The target is a nucleic acid-binding protein from Prevotellaceae, possibly just one domain of it. Its site combines a helical surface of aromatic, aliphatic and acidic side chains with neighbouring loops, one of them rich in aspartate. The binder is a nanobody of 113 residues.

Target sequence: MSYLEQFKIDLKRLAEGDNVLEYDLDDAYFEAIGAPVVRRGKLRCTLDIHCVGSLFDINFHTKGSVVIPCDICLDDMEQAVDTRDHLTAKLGEGSSDDDNLVFIAENEGILDVAWYIYEFIELSIPLRHVHAPGKCNPAMMKVLEEHSAARSGVGDGDKAVDSRWEALSKIKITE

Starting nanobody: QVQLQESGGGLVQPGGSLRLSCAASGTINSKGIMGWYRQAPGKERELVASINRRGRTYYAESVEGRFTISRDNVKNTLYLQMNSLKPEDTAMYYCRDPYRDSWGQGTQVTVSS

This is the structural model for those sequences.
Amino acid sequence: MSYLEQFKIDLKRLAEGDNVLEYDLDDAYFEAIGAPVVRRGKLRCTLDIHCVGSLFDINFHTKGSVVIPCDICLDDMEQAVDTRDHLTAKLGEGSSDDDNLVFIAENEGILDVAWYIYEFIELSIPLRHVHAPGKCNPAMMKVLEEHSAARSGVGDGDKAVDSRWEALSKIKITE
Amino acid sequence: QVQLQESGGGLVQPGGSLRLSCAASGTINSKGIMGWYRQAPGKERELVASINRRGRTYYAESVEGRFTISRDNVKNTLYLQMNSLKPEDTAMYYCRDPYRDSWGQGTQVTVSS
């Protein structure tokens, strides 16, 4: 039985009214889905599903932390996650321009939430994520300083100065 | 039945450019996270780029600054603009819609002089 089978919800077997599903997400979850960006973490995801006939209002609450690179020193940091997200599923034929509405063929009746959960986590990550002040990896900071210091012996105003600015921005050095 | 079809591959010189397209059909949620992957001979399939439902993009380190993923939700099409191509970019390129566990058939990109 595949690890990911637990995320496949048979909508036709849900009770009318309220249903609750809970998932513990760890590194195995991220590995199993082949996560592209966020690859490690420990979180709990709760789905509150309200079923009326063929209509399912699904509220996701995902709380915990993930491990992602610091934008400054490039070493791993813990990023807190506490996000609430919504999806409506409907059994039947149809299509919609609404990003939060999905149609599931009635002869299938299966909603796979593994990737919805992952994408909600990914969307919750701040655009800029850094360690608390003074908490960056000293070894990584020393490597960044060495690249900057190697350019300090060059005349003022050349591209070496831009490289030091890029080190503070981090992106160019991580490539 | 959901189908993904890649196009735009071919033979190109080092330093050249190609634009890959991936058309999605059916009722698939093409607005969710999607990605481009590649597989060179004798290597495992690897992520090249992804785009999520709000347009945030991520790139493999090997292609950062050279490739651009984009999506046209009206045409239901995913794109990969590949600039400054290198011989190591030679691979079969696949688009993926993970919500439907769907892959395309692939389009070959060959970079050689």
């Amino acid at each position: 039985m595949s690890y990911l089978e637990q995320f496949k919800i048979d909508l036709k077997r849900l009770a009318e009214g309220d249903n609750v599903l809970e998932y513990d997400l760890d590194d195995a979850y991220f590995e199993a889905i082949g996560a592209p960006v966020v690859r490690r973490g420990k979180l709990r995801c709760t789905l509150d599903i309200h079923c009326v006939g063929s209509l399912f209002d699904i509220n996701f609450h995902t709380k915990g932390s993930v491990v992602i690179p610091c934008d400054i020193c490039l070493d791993d940091m813990e990023q807190a996650v506490d996000t609430r997200d919504h999806l409506t599923a409907k059994l039947g034929e149809g299509s919609s321009d609404d990003d939060n509405l999905v149609f599931i063929a009635e002869n299938e009746g299966i909603l796979d939430v593994a990737w919805y959960i992952y994408e909600f986590i990914e969307l919750s990550i701040p655009l800029r994520h850094v360690h608390a002040p003074g908490k960056c990896n000293p070894a990584m900071m020393k490597v960044l300083e060495e690249h900057s210091a190697a350019r300090s012996g060059v005349g003022d105003g050349d591209k070496a100065v831009d490289s030091r600015w890029e080190a503070l921005s981090k992106i160019k050095i991580t490539e | 039945q959901v189908q993904l079809q890649e196009s735009g591959g071919g033979l190109v010189q080092p330093g050249g450019s190609l634009r890959l397209s991936c058309a999605a059909s059916g009722t698939i949620n093409s607005k969710g996270i999607m990605g481009w992957y590649r597989q060179a001979p004798g290597k495992e399939r690897e992520l090249v780029a992804s785009i999520n439902r709000r347009g945030r993009t991520y790139y493999a380190e090997s292609v950062e600054g050279r490739f651009t993923i984009s999506r046209d939700n009206v045409k239901n099409t995913l794109y990969l603009q590949m600039n400054s191509l290198k011989p190591e970019d030679t691979a079969m390129y696949y688009c993926r819609d993970p919500y439907r566990d769907s892959w395309g058939q692939g389009t070959q990109v060959t970079v050689s002089s």

Residues are numbered sequentially along each chain, without an antibody numbering scheme. Every structure and binding effect described here is computed, and none is measured. Each round changes the parent sequence, meaning the best design so far, and is compared with it. All changes are in the nanobody.

Problem: What happens with R53K in CDR2 together with Y99D in CDR3?

Solution: The variant is a much poorer predicted binder and has no reliable pose. In the parent, R53 forms a salt bridge with target E119 and rests against L123, while Y99 lies on target W115 and Y116 and hydrogen-bonds to E119. Aspartate may be repelled by E119, but the two changes cannot be judged separately.

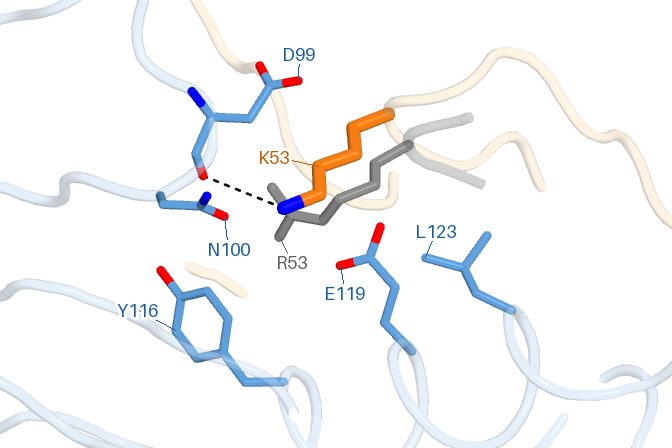
R53K near target D99, E119 and L123, with the old side chain gray, the new one orange and target residues blue. The close-ups each come from a single predicted structure, whose polar contacts are dashed; only those that persist from model to model count as bonds in the text.

Problem: How does Y99N fare alone?

Solution: It is expected to reduce affinity sharply, and the placement becomes uncertain. Asparagine can still form hydrogen bonds, but probably offers too little nonpolar surface to cover target W115 and Y116 as tyrosine does.

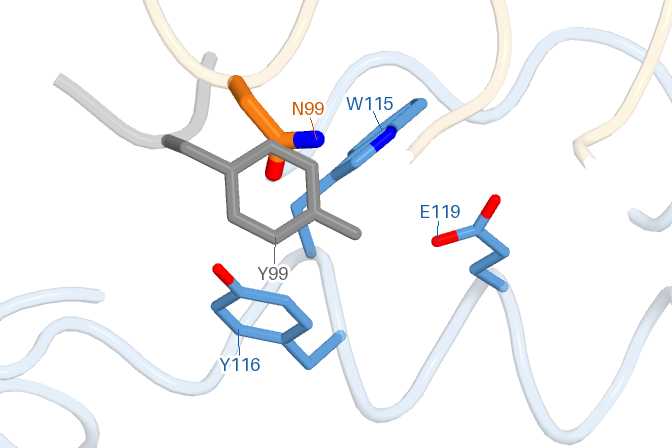
Y99N beside target W115, Y116 and E119.

Problem: What is the effect of S50G in CDR2?

Solution: Predicted binding is far weaker, with no dependable model of the complex. S50 sits against target P36. Glycine removes that side chain and may also loosen the nanobody's backbone.

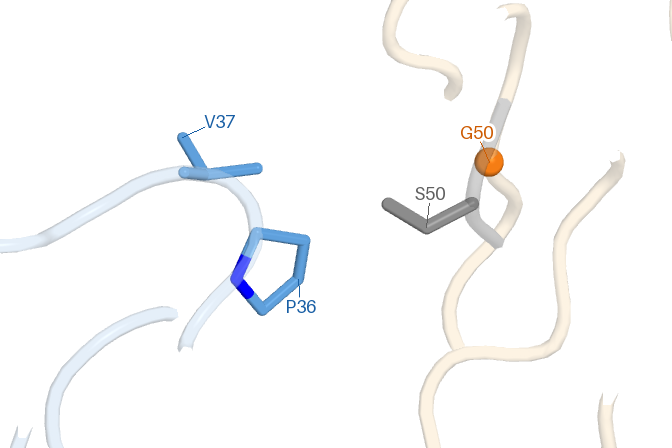
S50G beside target P36 and V37.

Problem: What does Y58L in CDR2 do?

Solution: This is a much poorer predicted binder, and it settles into no convincing pose. The parent's Y58 leans on target V37. Leucine is also hydrophobic, so its branched shape or lack of a hydroxyl may be the difficulty.

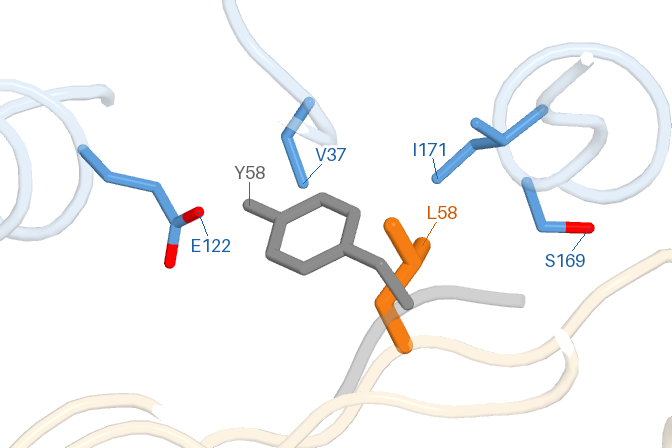
Y58L with target V37, E122, S169 and I171.

Problem: How does the charge reversal R53E turn out?

Solution: Expected affinity falls steeply, and the pose is unreliable. Glutamate cannot reproduce arginine's salt bridge with target E119 and probably repels that residue. The starting design remains the parent sequence.

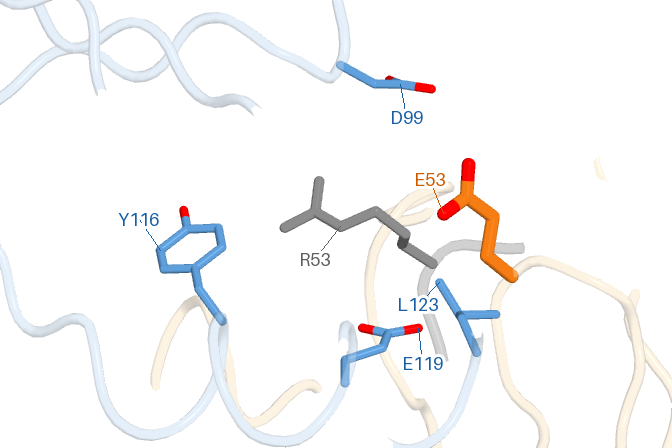
R53E near target D99, Y116, E119 and L123.

Problem: What follows from pairing R56V in CDR2 with Y99L?

Solution: The pair is expected to enhance affinity, and both changes enter the parent sequence. The pose shifts. R56 gives up its hydrogen bond to the backbone of target I125, and valine only grazes L127. L99 keeps tyrosine's packing on target W115 and Y116 but loses the contact with E119. A compact hydrophobic side chain may fit this aromatic patch better, although this round cannot divide the credit.

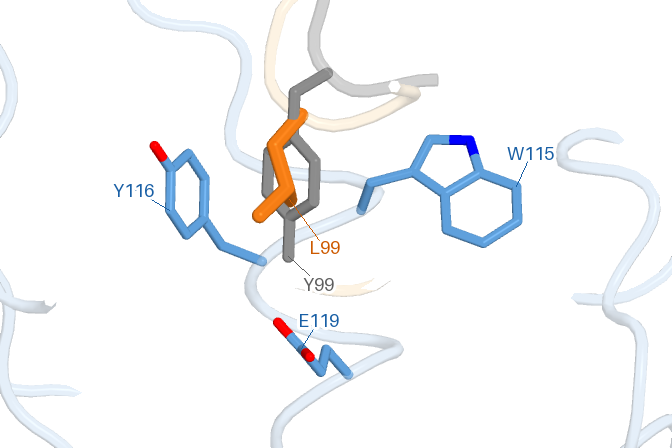
Y99L beside target W115, Y116 and E119.

Problem: On this parent, what does Y58S bring?

Solution: The variant is a better predicted binder and is carried forward. In the shifted pose, Y58 packs against target P36 and V37 and hydrogen-bonds to R39. Serine trades these contacts for a hydrogen bond to the P36 backbone, and nanobody R54 gains one to the backbone of target I125. A small polar residue may let CDR2 settle more comfortably.

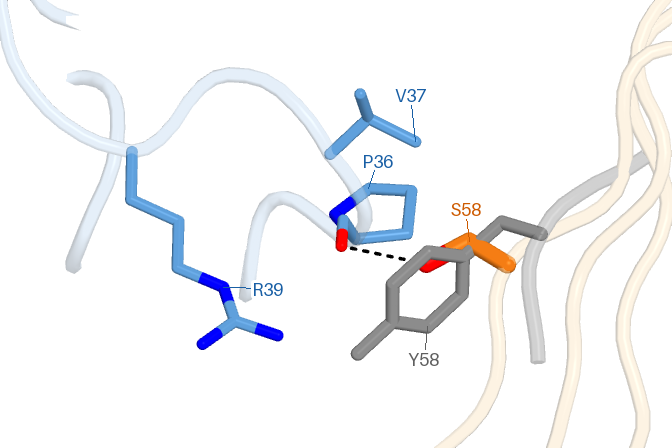
Y58S beside target P36, V37 and R39.

Problem: What about N52S and S58D together, both in CDR2?

Solution: They are expected to reduce affinity greatly, leaving no trustworthy pose. N52 hydrogen-bonds to target E122 and lies against it, and serine may be too short to do so. Aspartate at 58, normally charged, is poorly suited to donating a hydrogen bond to the target's P36 backbone. Either change could be responsible.

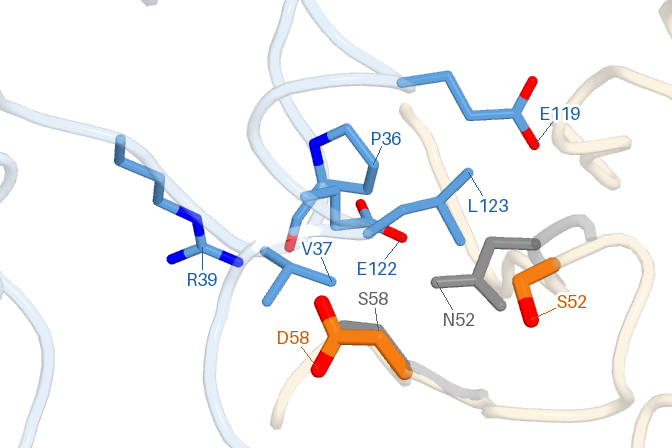
S58D and N52S laid onto the parent's pose, near target P36, V37, R39 and E122.

Problem: How do K31R in CDR1 and N52K fare together?

Solution: The result is a far poorer predicted binder whose position is uncertain. K31 only brushes target D99 in the parent, whereas N52 is closely engaged with E122. Lysine complements that glutamate's charge but may be too long for the space. The effect of K31R alone is unknown.

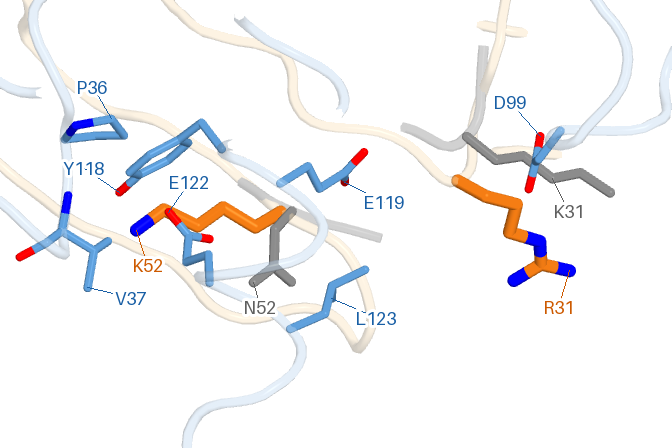
K31R and N52K laid onto the parent's pose, near target D99, E119, E122 and L123.

Problem: What comes of combining N52E with R54N in CDR2?

Solution: Predicted affinity drops heavily, and no credible pose emerges. N52E puts an acid where the parent meets target E122. R54N shortens a residue that packs on target L123 and hydrogen-bonds to the backbone of L123 and I125. Repulsion and lost reach are both plausible causes.

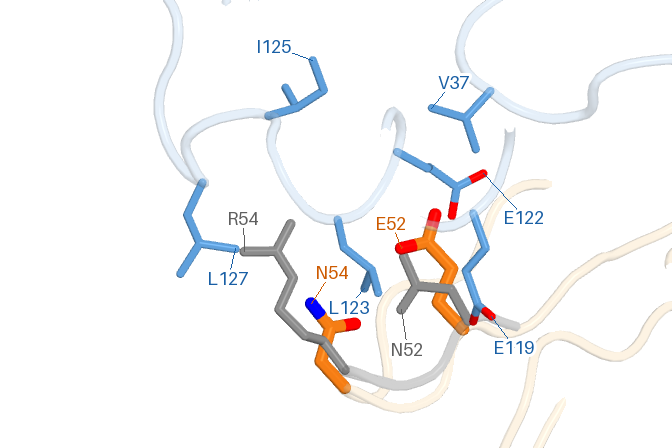
N52E and R54N laid onto the parent's pose, near target E122, L123, I125 and L127.

Problem: What does P98Y in CDR3 do?

Solution: It is a poorer predicted binder. Tyrosine packs on target W115 as proline does, but nanobody R96 loses its own contact with that tryptophan. Proline's rigid ring may shape CDR3 so that several residues reach W115 together.

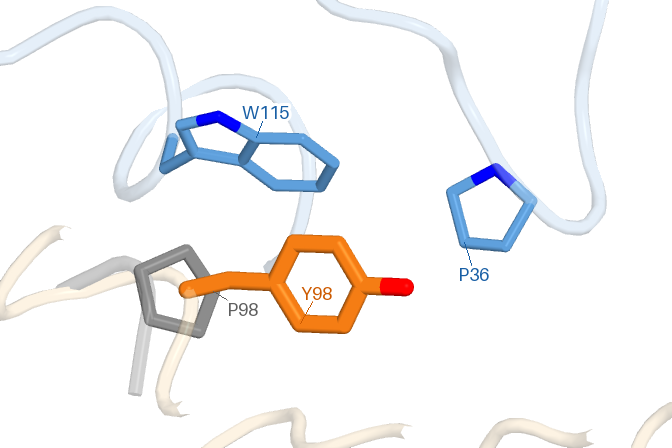
P98Y with target P36 and W115.

Problem: What is the result of L99F?

Solution: The change is expected to reduce affinity substantially. Phenylalanine keeps target W115 and Y116 and also reaches E119. However, nanobody I33 loses contact with target Y118, and nanobody R96 with W115. The larger ring seems to gain local contact at its neighbours' expense.

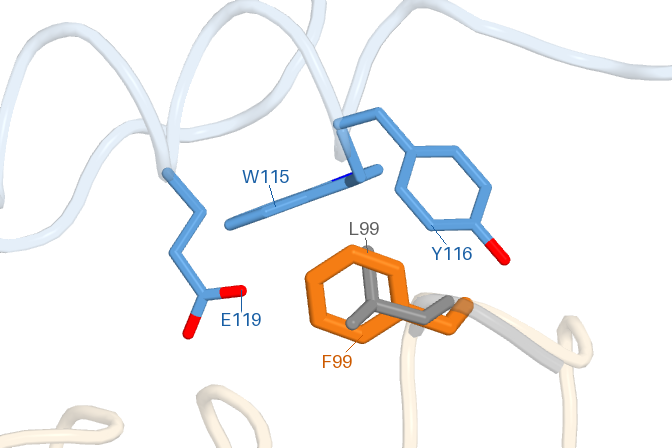
L99F beside target W115, Y116 and E119.

Problem: How does G32V in CDR1 affect the design?

Solution: Modelled binding is much weaker, and the complex has no well-defined arrangement. G32 makes only faint contact with target E119, so lost contacts explain little. Valine may crowd the helix or disfavor a backbone shape that glycine allows.

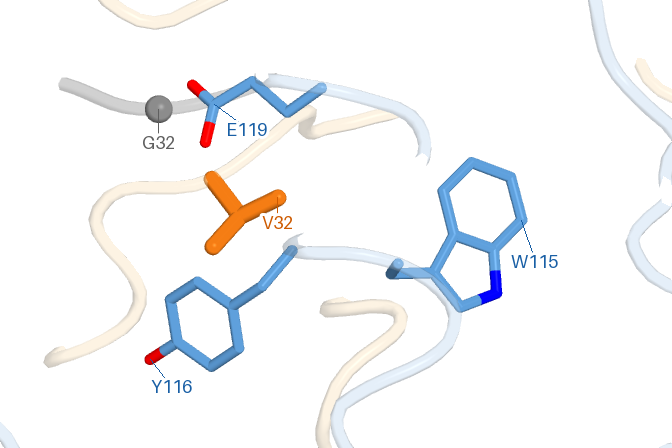
G32V near target W115, Y116 and E119.

Problem: What happens when L99Y restores the starting residue?

Solution: The reversion is a far poorer predicted binder. Tyrosine still covers target W115 and Y116 and regains its hydrogen bond to E119, but nanobody R96 again loses W115. This single change shows that leucine is favored in the current parent, and that an added hydrogen bond need not help.

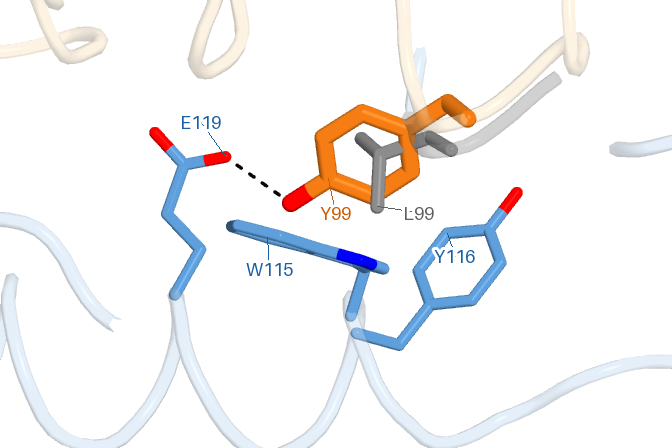
L99Y beside target W115, Y116 and E119.

Problem: How does P98V compare with the parent?

Solution: Expected affinity is far lower. Valine stays against target W115, and nanobody S58 gains packing on target P36, yet R96 of the nanobody comes away from W115. Small and large replacements share this loss, which suggests that proline's backbone constraint matters more than its size.

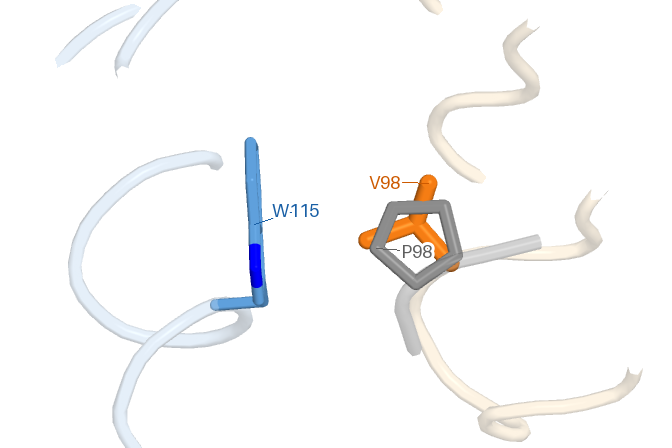
P98V beside target W115.

Problem: What is the outcome of I28T in CDR1 with R100N in CDR3?

Solution: The variant is a better predicted binder, and both changes are kept. I28 rests against target S95, whereas threonine hydrogen-bonds to D97, a sensible match for this acidic loop. Nanobody position 100 has no persistent target contact before or after. The new bond could explain the gain, but an indirect effect of R100N cannot be excluded.

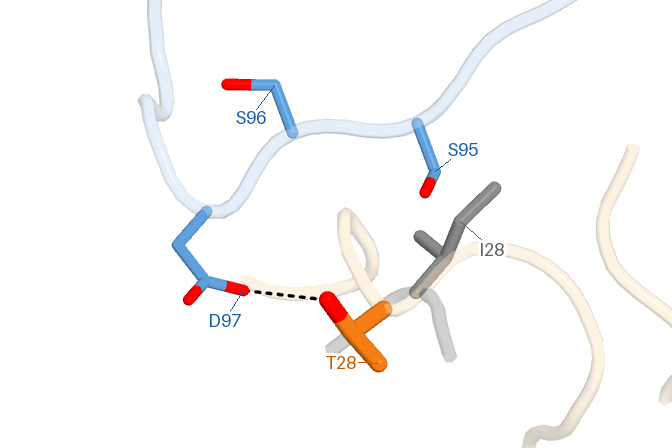
I28T beside target S95, S96 and D97.

The best design overall carries I28T, R56V, Y58S, Y99L and R100N. It is a much better predicted binder than the starting nanobody, and its interface is modelled with confidence.

Final nanobody: QVQLQESGGGLVQPGGSLRLSCAASGTTNSKGIMGWYRQAPGKERELVASINRRGVTSYAESVEGRFTISRDNVKNTLYLQMNSLKPEDTAMYYCRDPLNDSWGQGTQVTVSS

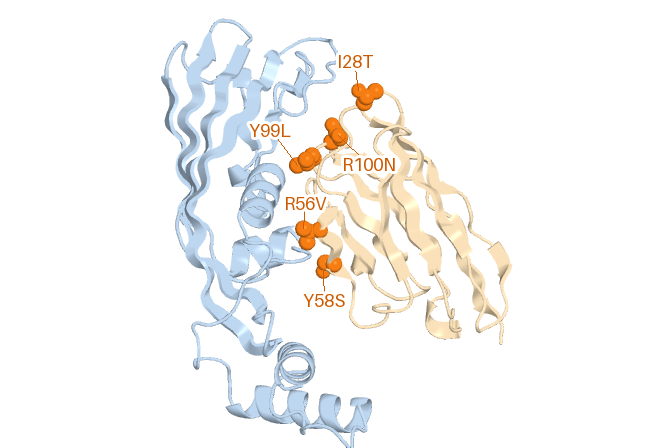
The whole final complex, with the target pale blue, the nanobody pale orange and side chains that differ from the start as orange spheres.

On the target's aromatic patch, the predictions favor close, compact packing. Nanobody L99 covers W115 and Y116, the nanobody's R96 and P98 also meet W115, and its I33 spans W115, Y118 and E119. Position 99 does best with leucine, and position 98 with proline.

The target's acids appear to want positive charges and hydrogen-bond donors of suitable length. Nanobody R53 pairs with target D99 and E119, K31 with target D99, N52 with E122, and T28 with D97. Nanobody R54 reaches the target backbone at L123 and I125 and packs on L123 and L127. Around target P36, framework L47 and S50 of the nanobody provide packing, and serine is preferred at 58.

The predictions argue against aromatic or small polar residues at nanobody position 99, replacing P98, valine at G32, glycine at S50 and acids facing the target's glutamates. Every variant replacing N52 also fares poorly, though each carries a second change. Above all, they disfavor gaining a contact at the cost of the shared packing around target W115.